Client: The target is a carrier domain-containing protein, or possibly one domain of it: MNISQEVLRVVDEVLSLNGRSATFTRDTPLLGAIPELDSMAVVTLITTLEEQFGLVVDDDDIDGSTFATVGSLTDFVSSKLAT

The starting nanobody, numbered sequentially along its chain, is: QVQLVESGGGLVQPGGSLRLSCAASGFTSSFLFMAWFRQAPGKEREGVSWLPTGDDIATYVDSVKDRFTISRHNANNTVYLQMNMLKPEDTAIYYCAAIKIVRPNGPLQPEYYWGQGTQVTVSS

Modelled complex:
């Protein structure tokens, strides 16, 4: 399983980027840089990640640093899968 | 235990200016946004401006662009809304909000923490 590729696919789908995620790197900013990533989009993104990866995200996991970049989001998903 | 206290509302003539303040205590990084909302009489509460936590790039609804400016003073965790060129349609109760994502009963949802609101009236 390529975690970073799957995370980027989910981000692309939720934000309707139409394949623009192909240009993203780990340092690509998310929260605060993409106006479509509002509070409901964050909900949809987390819910979709839970479904795709079979994980559960707790309230304490949800933090501004988690959604800062593609890299931070990918690392978060990897961390949840390792437990 | 976040507490939000708005101030700075009042009566102003069309074309005038007001500066609203929102003092936050108990604010943590688990809050993704600080925001200003407003509710005009007989209307639903609507978003005005948003400031993501840890970033200085703000978003505005089109109706207030170039007239309103949101800013943050980090030393006392205070967010301001500078309102210029006020119009009668800006008359509303203005609310400060802090927003986080929670799952109290299973599904994830946004949770809004509101101040008490401050009245802004634009009238001659």
């Amino acid at each position: 399983m390529n975690i970073s590729q799957e995370v980027l696919r989910v981000v692309d789908e939720v934000l309707s980027l139409n394949g623009r995620s192909a240009t993203f790197t780990r340092d690509t900013p998310l929260l605060g840089a993409i106006p479509e990533l509002d509070s409901m989009a964050v909900v949809t993104l987390i819910t979709t990640l839970e479904e795709q990866f079979g994980l559960v995200v707790d309230d304490d996991d949800i933090d501004g640093s988690t959604f800062a970049t593609v890299g931070s989001l990918t690392d978060f998903v990897s961390s949840k899968l390792a437990t | 235990q976040v507490q939000l206290v708005e101030s700075g509302g009042g009566l102003v003539q069309p074309g005038g200016s007001l500066r609203l303040s929102c003092a936050a205590s108990g604010f943590t990084s688990s809050f993704l946004f600080m925001a200003w909302f407003r509710q005009a009489p007989g209307k639903e509460r609507e978003g005005v401006s948003w400031l993501p936590t840890g970033d200085d790039i703000a978003t505005y609804v089109d109706s207030v662009k170039d007239r309103f400016t949101i800013s943050r003073h980090n030393a006392n965790n205070t967010v301001y809304l500078q309102m210029n060129m006020l119009k009668p349609e800006d008359t509303a109760i203005y609310y400060c909000a802090a927003i986080k994502i929670v799952r109290p009963n299973g599904p994830l949802q946004p949770e809004y923490y509101w101040g008490q609101g401050t009245q802004v009236t634009v009238s001659s």

Consultant: Every structure and outcome here comes from prediction, and none is measured.

Client: The first trial is Leu108→Ile in the binder's CDR3, where leucine rests against target Ile46. What happens?

Consultant: It ranks worse than the starting design, which remains our reference. The model cannot place the variant reliably, so its contacts are unknown. Isoleucine branches closer to the backbone and may fit this helix face less well.

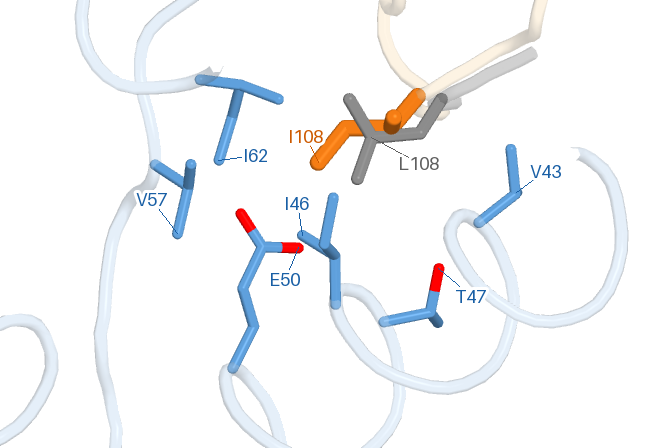
Leu108→Ile near target Val43, Ile46 and Glu50, with the old side chain gray, the new one orange and target residues blue. Dashes in these pictures mark polar contacts in a single prediction; only those that persist from model to model count as bonds in the text.

Client: What about Val102→Tyr, also in CDR3? The valine only grazes target Asp59.

Consultant: Predicted affinity decreases, and the edit is dropped. No dependable binding geometry emerges. A large ring might crowd the loop, but so faint an original contact explains little.

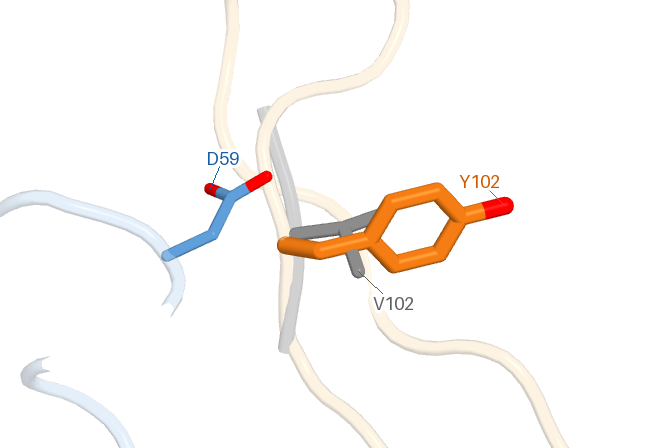
Val102→Tyr beside target Asp59.

Client: Next door is Arg103→His. The arginine forms a salt bridge with target Glu50, and its backbone hydrogen-bonds to target Asp59.

Consultant: That variant is expected to be a weaker binder, so arginine stays. Its placement is uncertain, but histidine is shorter and mostly uncharged, and probably cannot sustain the salt bridge.

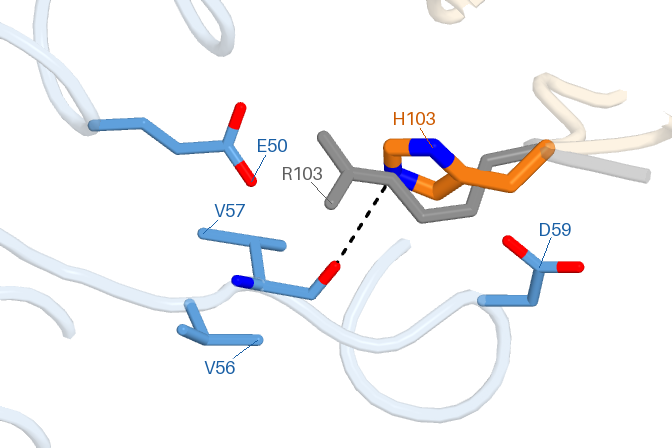
Arg103→His with target Glu50, Val57 and Asp59.

Client: And Phe33→Tyr/Ile101→Asn? In CDR1, Phe33 lies against target Leu31, Asp38 and Ser39, while Ile101 in CDR3 meets target Val42, Val43 and Ile62.

Consultant: The pair is far less likely to bind, by the model, and is discarded without a trustworthy structure. Both edits add polar groups where hydrophobic side chains sat. Burying them could be costly, though neither edit can be blamed separately.

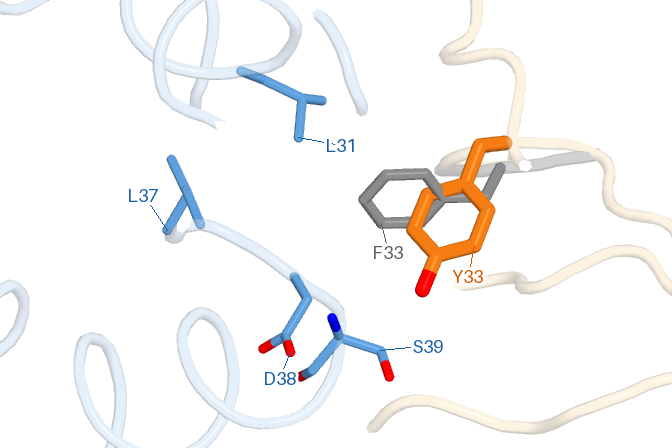
Phe33→Tyr, laid onto the earlier design's pose, near target Leu31, Asp38 and Ser39.

Client: How does Ser29→Lys fare? This CDR1 serine brushes target Asp63 and Gly64.

Consultant: The ranking is about the same, and the reference stands. Lysine brushes the same residues just as lightly, so its positive charge apparently gains little from the nearby aspartate.

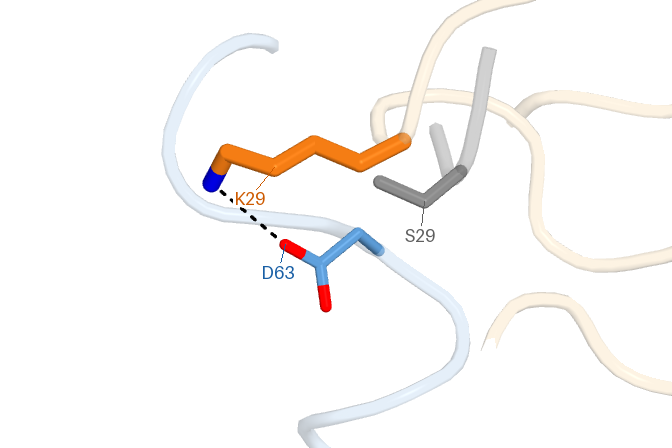
Ser29→Lys beside target Asp63.

Client: Now Phe33→Leu/Leu108→Ile, changing the ring against target Leu31, Asp38 and Ser39 along with the leucine against target Ile46.

Consultant: This is predicted to bind more weakly, with no reliable pose, and is set aside. Leu108→Ile already ranks worse alone, so we learn little about leucine at binder position 33.

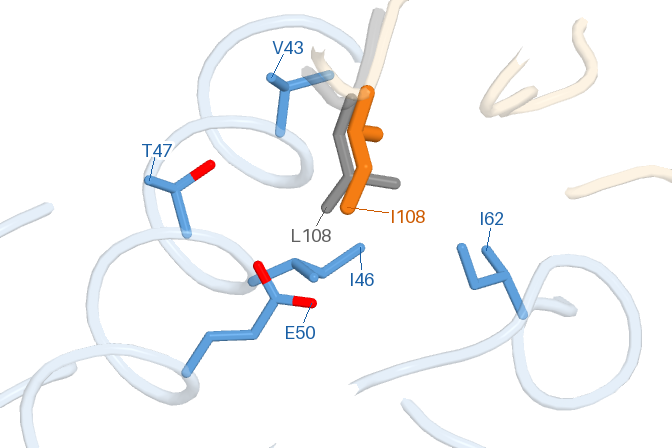
Leu108→Ile among target Val43, Ile46 and Ile62.

Client: What does Phe33→Trp do at that same patch of target Leu31, Asp38 and Ser39?

Consultant: Predicted affinity increases, making this the new reference. Tryptophan keeps those contacts and also reaches target Val42. Its larger ring system probably fills more of the space between the target's loop and helix.

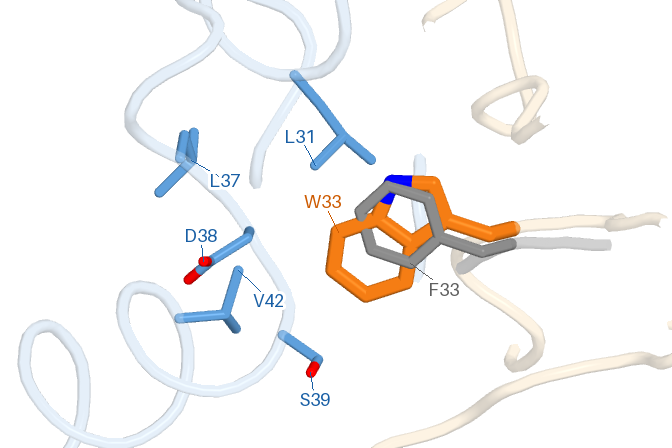
Phe33→Trp with target Leu31, Asp38, Ser39 and Val42.

Client: Then Ser29→Ile. In the new reference, the serine's backbone hydrogen-bonds to the backbone of target Gly64.

Consultant: It ranks far worse, so serine remains. The model gives no clear pose. Since lysine was tolerated, length alone is an unlikely cause. A hydrophobic side chain branching next to the backbone may disturb the loop shape behind that bond.

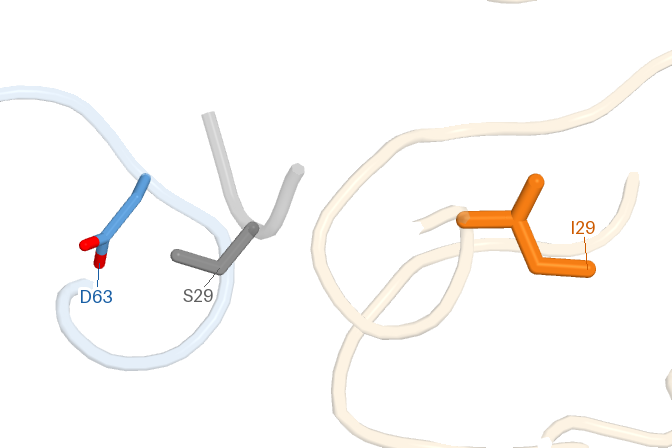
Ser29→Ile, laid onto the earlier design's pose, near target Asp63.

Client: Over in CDR2, what about Asp55→Asn? The aspartate makes only glancing contact with target Leu31.

Consultant: This is expected to be a much stronger binder and becomes the reference. Asparagine hydrogen-bonds to the backbone of target Leu31. Its amide can donate a hydrogen bond, which charged aspartate cannot, and shedding a negative charge may also suit this acidic target.

The surrounding interface shifts too. Binder Leu32 now meets target Phe67, and binder Thr53 meets target Gly64. Binder Thr59 replaces Pro52 against target Gly32, while binder Ile101 loses touch with target Ser39.

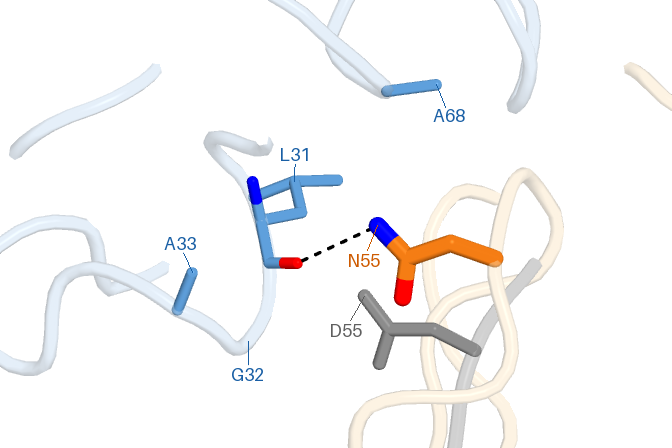
Asp55→Asn with target Leu31, Gly32 and Ala68.

Client: Consider Leu32→Pro/Tyr112→Ser. Binder Leu32 leans on target Phe67, and Tyr112 in CDR3 skims target Ser39.

Consultant: By the model it is less likely to bind, and neither edit is kept. Proline contacts target Asp63 instead of Phe67, serine finds no lasting partner, and binder Thr53 leaves target Gly64. Losing the hydrophobic contact is a plausible cause, but the two edits are not separated.

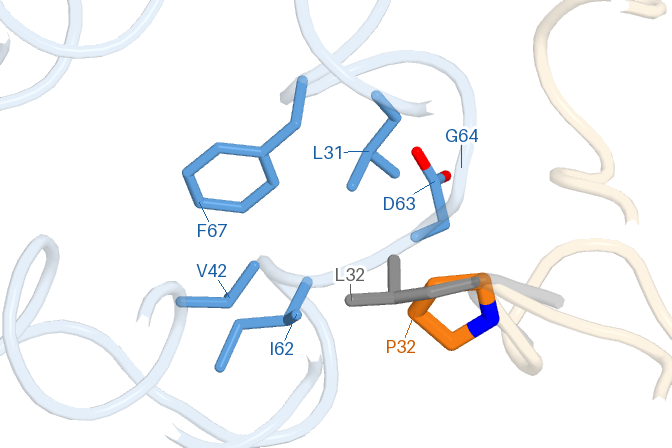
Leu32→Pro near target Leu31, Asp63 and Phe67.

Client: And Ile101→Val, where the isoleucine sits against target Val42, Val43 and Ile62?

Consultant: Predicted affinity is essentially unchanged, and the reference keeps isoleucine. Valine retains only target Val43, and binder Leu32 loses target Phe67, but binder Tyr112 gains a hydrogen bond to target Ser39. These changes may offset each other, leaving a smaller hydrophobic residue tolerable.

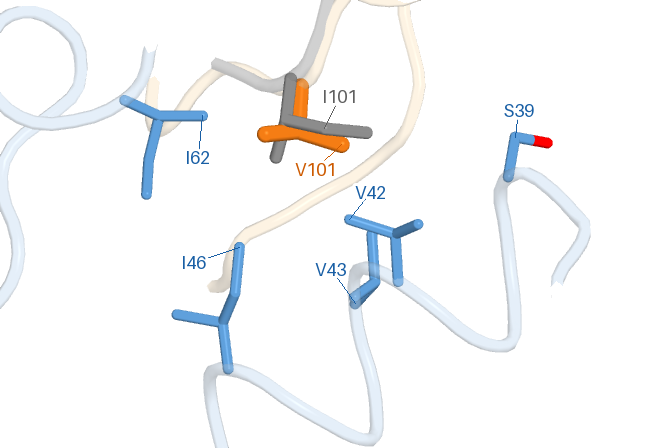
Ile101→Val with target Val42, Val43 and Ile62.

Client: What follows from Trp33→Ser? The tryptophan spans target Leu31, Asp38, Ser39 and Val42.

Consultant: The variant is predicted to bind far more weakly, so tryptophan stays. Serine makes no consistent contact. Binder Leu32 moves from target Phe67 to Ser39, binder Thr53 leaves target Gly64, and the backbone bond to that glycine passes from binder Ser29 to Phe31. The large ring seems both to fill space and to hold its neighbors in position.

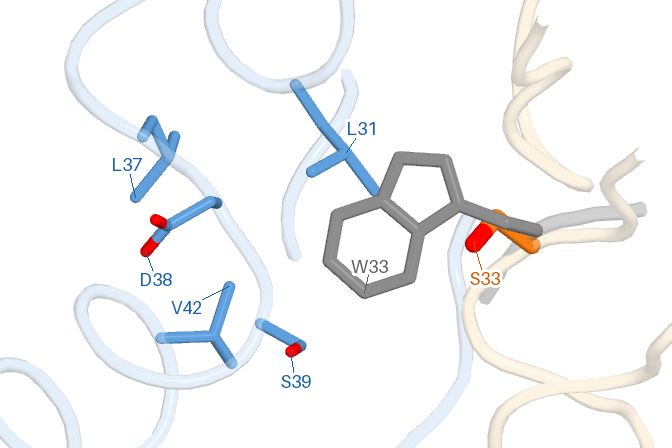
Trp33→Ser near target Leu31, Asp38, Ser39 and Val42.

Client: Take Ser29→Arg/Leu32→Thr. The serine has its backbone bond to target Gly64, and the leucine touches target Phe67.

Consultant: It ranks worse and is not carried forward. Arginine preserves the backbone bond, whereas threonine only skirts target Leu31, Gly64 and Phe67. That suggests poorer packing at binder position 32, although arginine could share the responsibility.

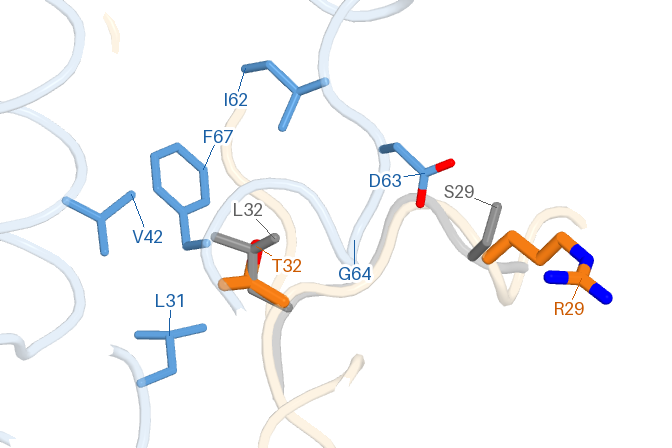
Ser29→Arg/Leu32→Thr near target Leu31, Asp63, Gly64 and Phe67.

Client: How about Pro52→Ala/Leu108→Phe? In the reference, this CDR2 proline contacts target Leu31, and the leucine contacts target Val43 and Ile46.

Consultant: Together they are more likely to bind, by the model, and the reference takes both. Alanine still contacts target Leu31. Phenylalanine keeps the leucine's partners and extends to target Glu50 and Val57, while binder Thr53 loses target Gly64. Broader coverage of a largely hydrophobic surface could explain the gain, but alanine may contribute by relaxing CDR2.

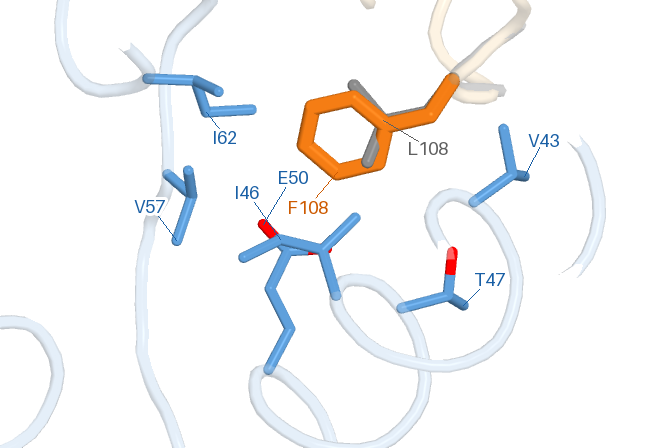
Leu108→Phe with target Val43, Ile46, Glu50 and Val57.

Client: Next is Arg103→Lys/Glu111→Ala in CDR3. Arginine has its salt bridge to target Glu50, a hydrogen bond to target Val57's backbone, and its own backbone bond to target Asp59. The glutamate has no regular partner.

Consultant: The pair ranks about level with the reference, which is retained. Lysine reproduces the arginine's interactions, and alanine stays unengaged. Binder Thr59 gains a hydrogen bond to target Gly32's backbone, but binder Leu32 loses target Leu31 and Phe67, and binder Phe108 loses target Glu50. Set beside the histidine result, this suggests position 103 needs length and positive charge.

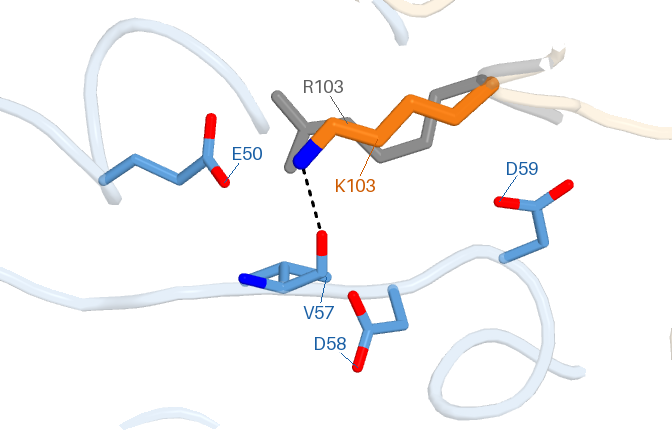
Arg103→Lys with target Glu50, Val57 and Asp59.

Client: What of Ser29→His/Asp56→Gly? The serine bonds backbone to backbone with target Gly64, and the CDR2 aspartate has no persistent target contact.

Consultant: This design is predicted to bind more tightly and is the new reference. Histidine keeps the backbone bond, and glycine makes no stable contact. Binder Asn55 now also nestles against target Ala68, while binder Phe108 loses target Glu50. Removing another negative charge or freeing CDR2 might help, but the contacts do not show which edit matters.

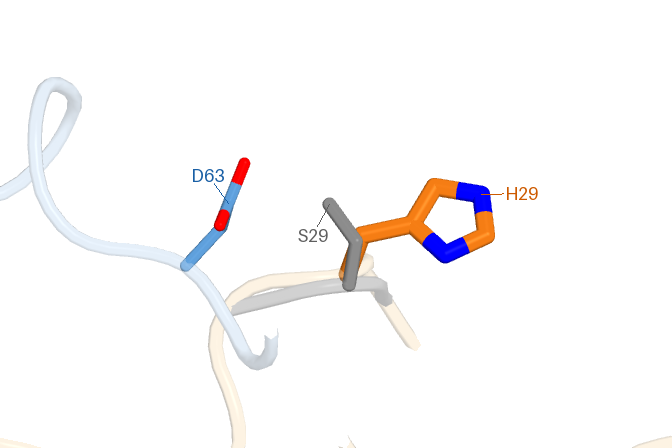
Ser29→His beside target Asp63.

Client: And Trp33→Phe on this background? Tryptophan still covers target Leu31, Asp38, Ser39 and Val42.

Consultant: Predicted affinity decreases, and the reference holds. Phenylalanine keeps only target Leu31. Binder Leu32 also loses target Phe67, and binder Thr59 loses target Gly32. This mirrors the earlier gain from tryptophan and suggests that ring size matters as well as aromatic character.

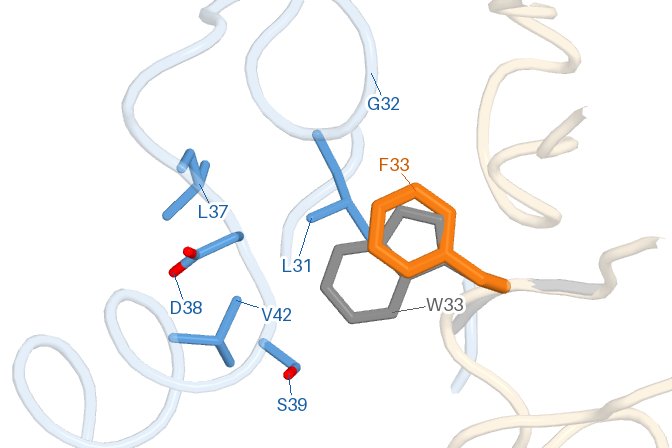
Trp33→Phe near target Leu31, Asp38, Ser39 and Val42.

Client: In CDR2, Thr53→Leu replaces a threonine that is only just in contact with target Gly64. What is the result?

Consultant: It is about as likely to bind, by the model, so threonine stays. Leucine makes the same marginal contact, and there seems to be little nearby for a larger hydrophobic group to grip.

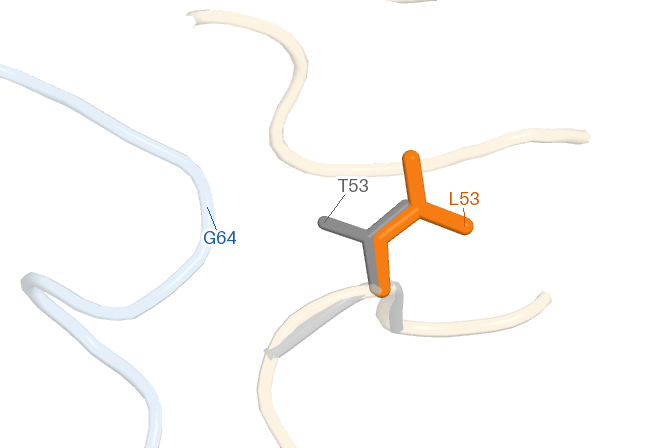
Thr53→Leu beside target Gly64.

Client: What about Leu32→Tyr/Asn55→Val? The leucine rests on target Leu31 and Phe67. The asparagine hydrogen-bonds to the backbones of target Leu31 and Ala68, and also lies against that alanine.

Consultant: It is expected to be a much weaker binder and is rejected. Tyrosine keeps the leucine's partners and adds target Val42, Asp63 and Gly64, but valine makes neither hydrogen bond and contacts target Pro29 instead. Binder His29 and Gly54 both lose their backbone bonds to target Gly64, and binder Ile101 trades target Ile62 for Ser39.

Binder Ser30 and Thr53 pick up target Asp63 and Gly64 respectively, yet the added packing apparently cannot replace the lost hydrogen bonds. Either edit could drive the rearrangement.

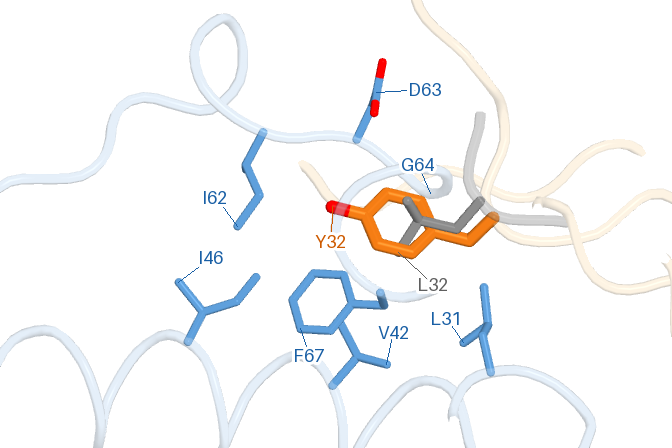
Leu32→Tyr among target Leu31, Val42, Asp63, Gly64 and Phe67.

Client: Which design comes out best overall?

Consultant: The one carrying Ser29→His/Phe33→Trp/Pro52→Ala/Asp55→Asn/Asp56→Gly/Leu108→Phe. It ranks far better than the start, and its interface is predicted with confidence. Its sequence is: QVQLVESGGGLVQPGGSLRLSCAASGFTHSFLWMAWFRQAPGKEREGVSWLATGNGIATYVDSVKDRFTISRHNANNTVYLQMNMLKPEDTAIYYCAAIKIVRPNGPFQPEYYWGQGTQVTVSS

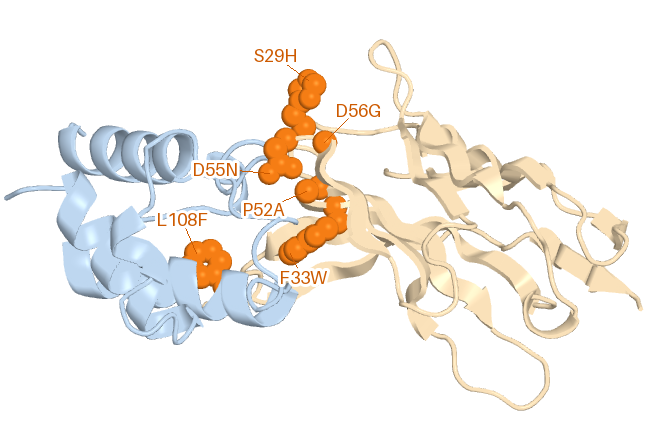
The final complex, with the target pale blue, the binder pale orange and side chains that differ from the start as orange spheres.

Client: So what does this target want from a binder?

Consultant: The predictions favor tryptophan at binder position 33, bridging target Leu31 and the helix at Ser39 and Val42. They also favor asparagine at binder position 55, hydrogen-bonding to the target's loop backbone. These have the clearest support, since each helps as a single edit. Nearby, binder Leu32 meets target Leu31 and Phe67, and the backbones of binder His29 and Gly54 hold target Gly64.

In CDR3, they favor hydrophobic side chains against target Val43, Ile46 and Ile62: isoleucine or valine at 101, and phenylalanine at 108, though its gain is shared with Pro52→Ala. A long, positive arginine or lysine at binder position 103 pairs with target Glu50.

They disfavor shrinking binder Trp33, isoleucine at 29 or 108, tyrosine at 102 and histidine at 103. Replacing binder Leu32, making 101 polar or giving 55 a hydrophobic side chain also looks risky, although those edits appear only in pairs.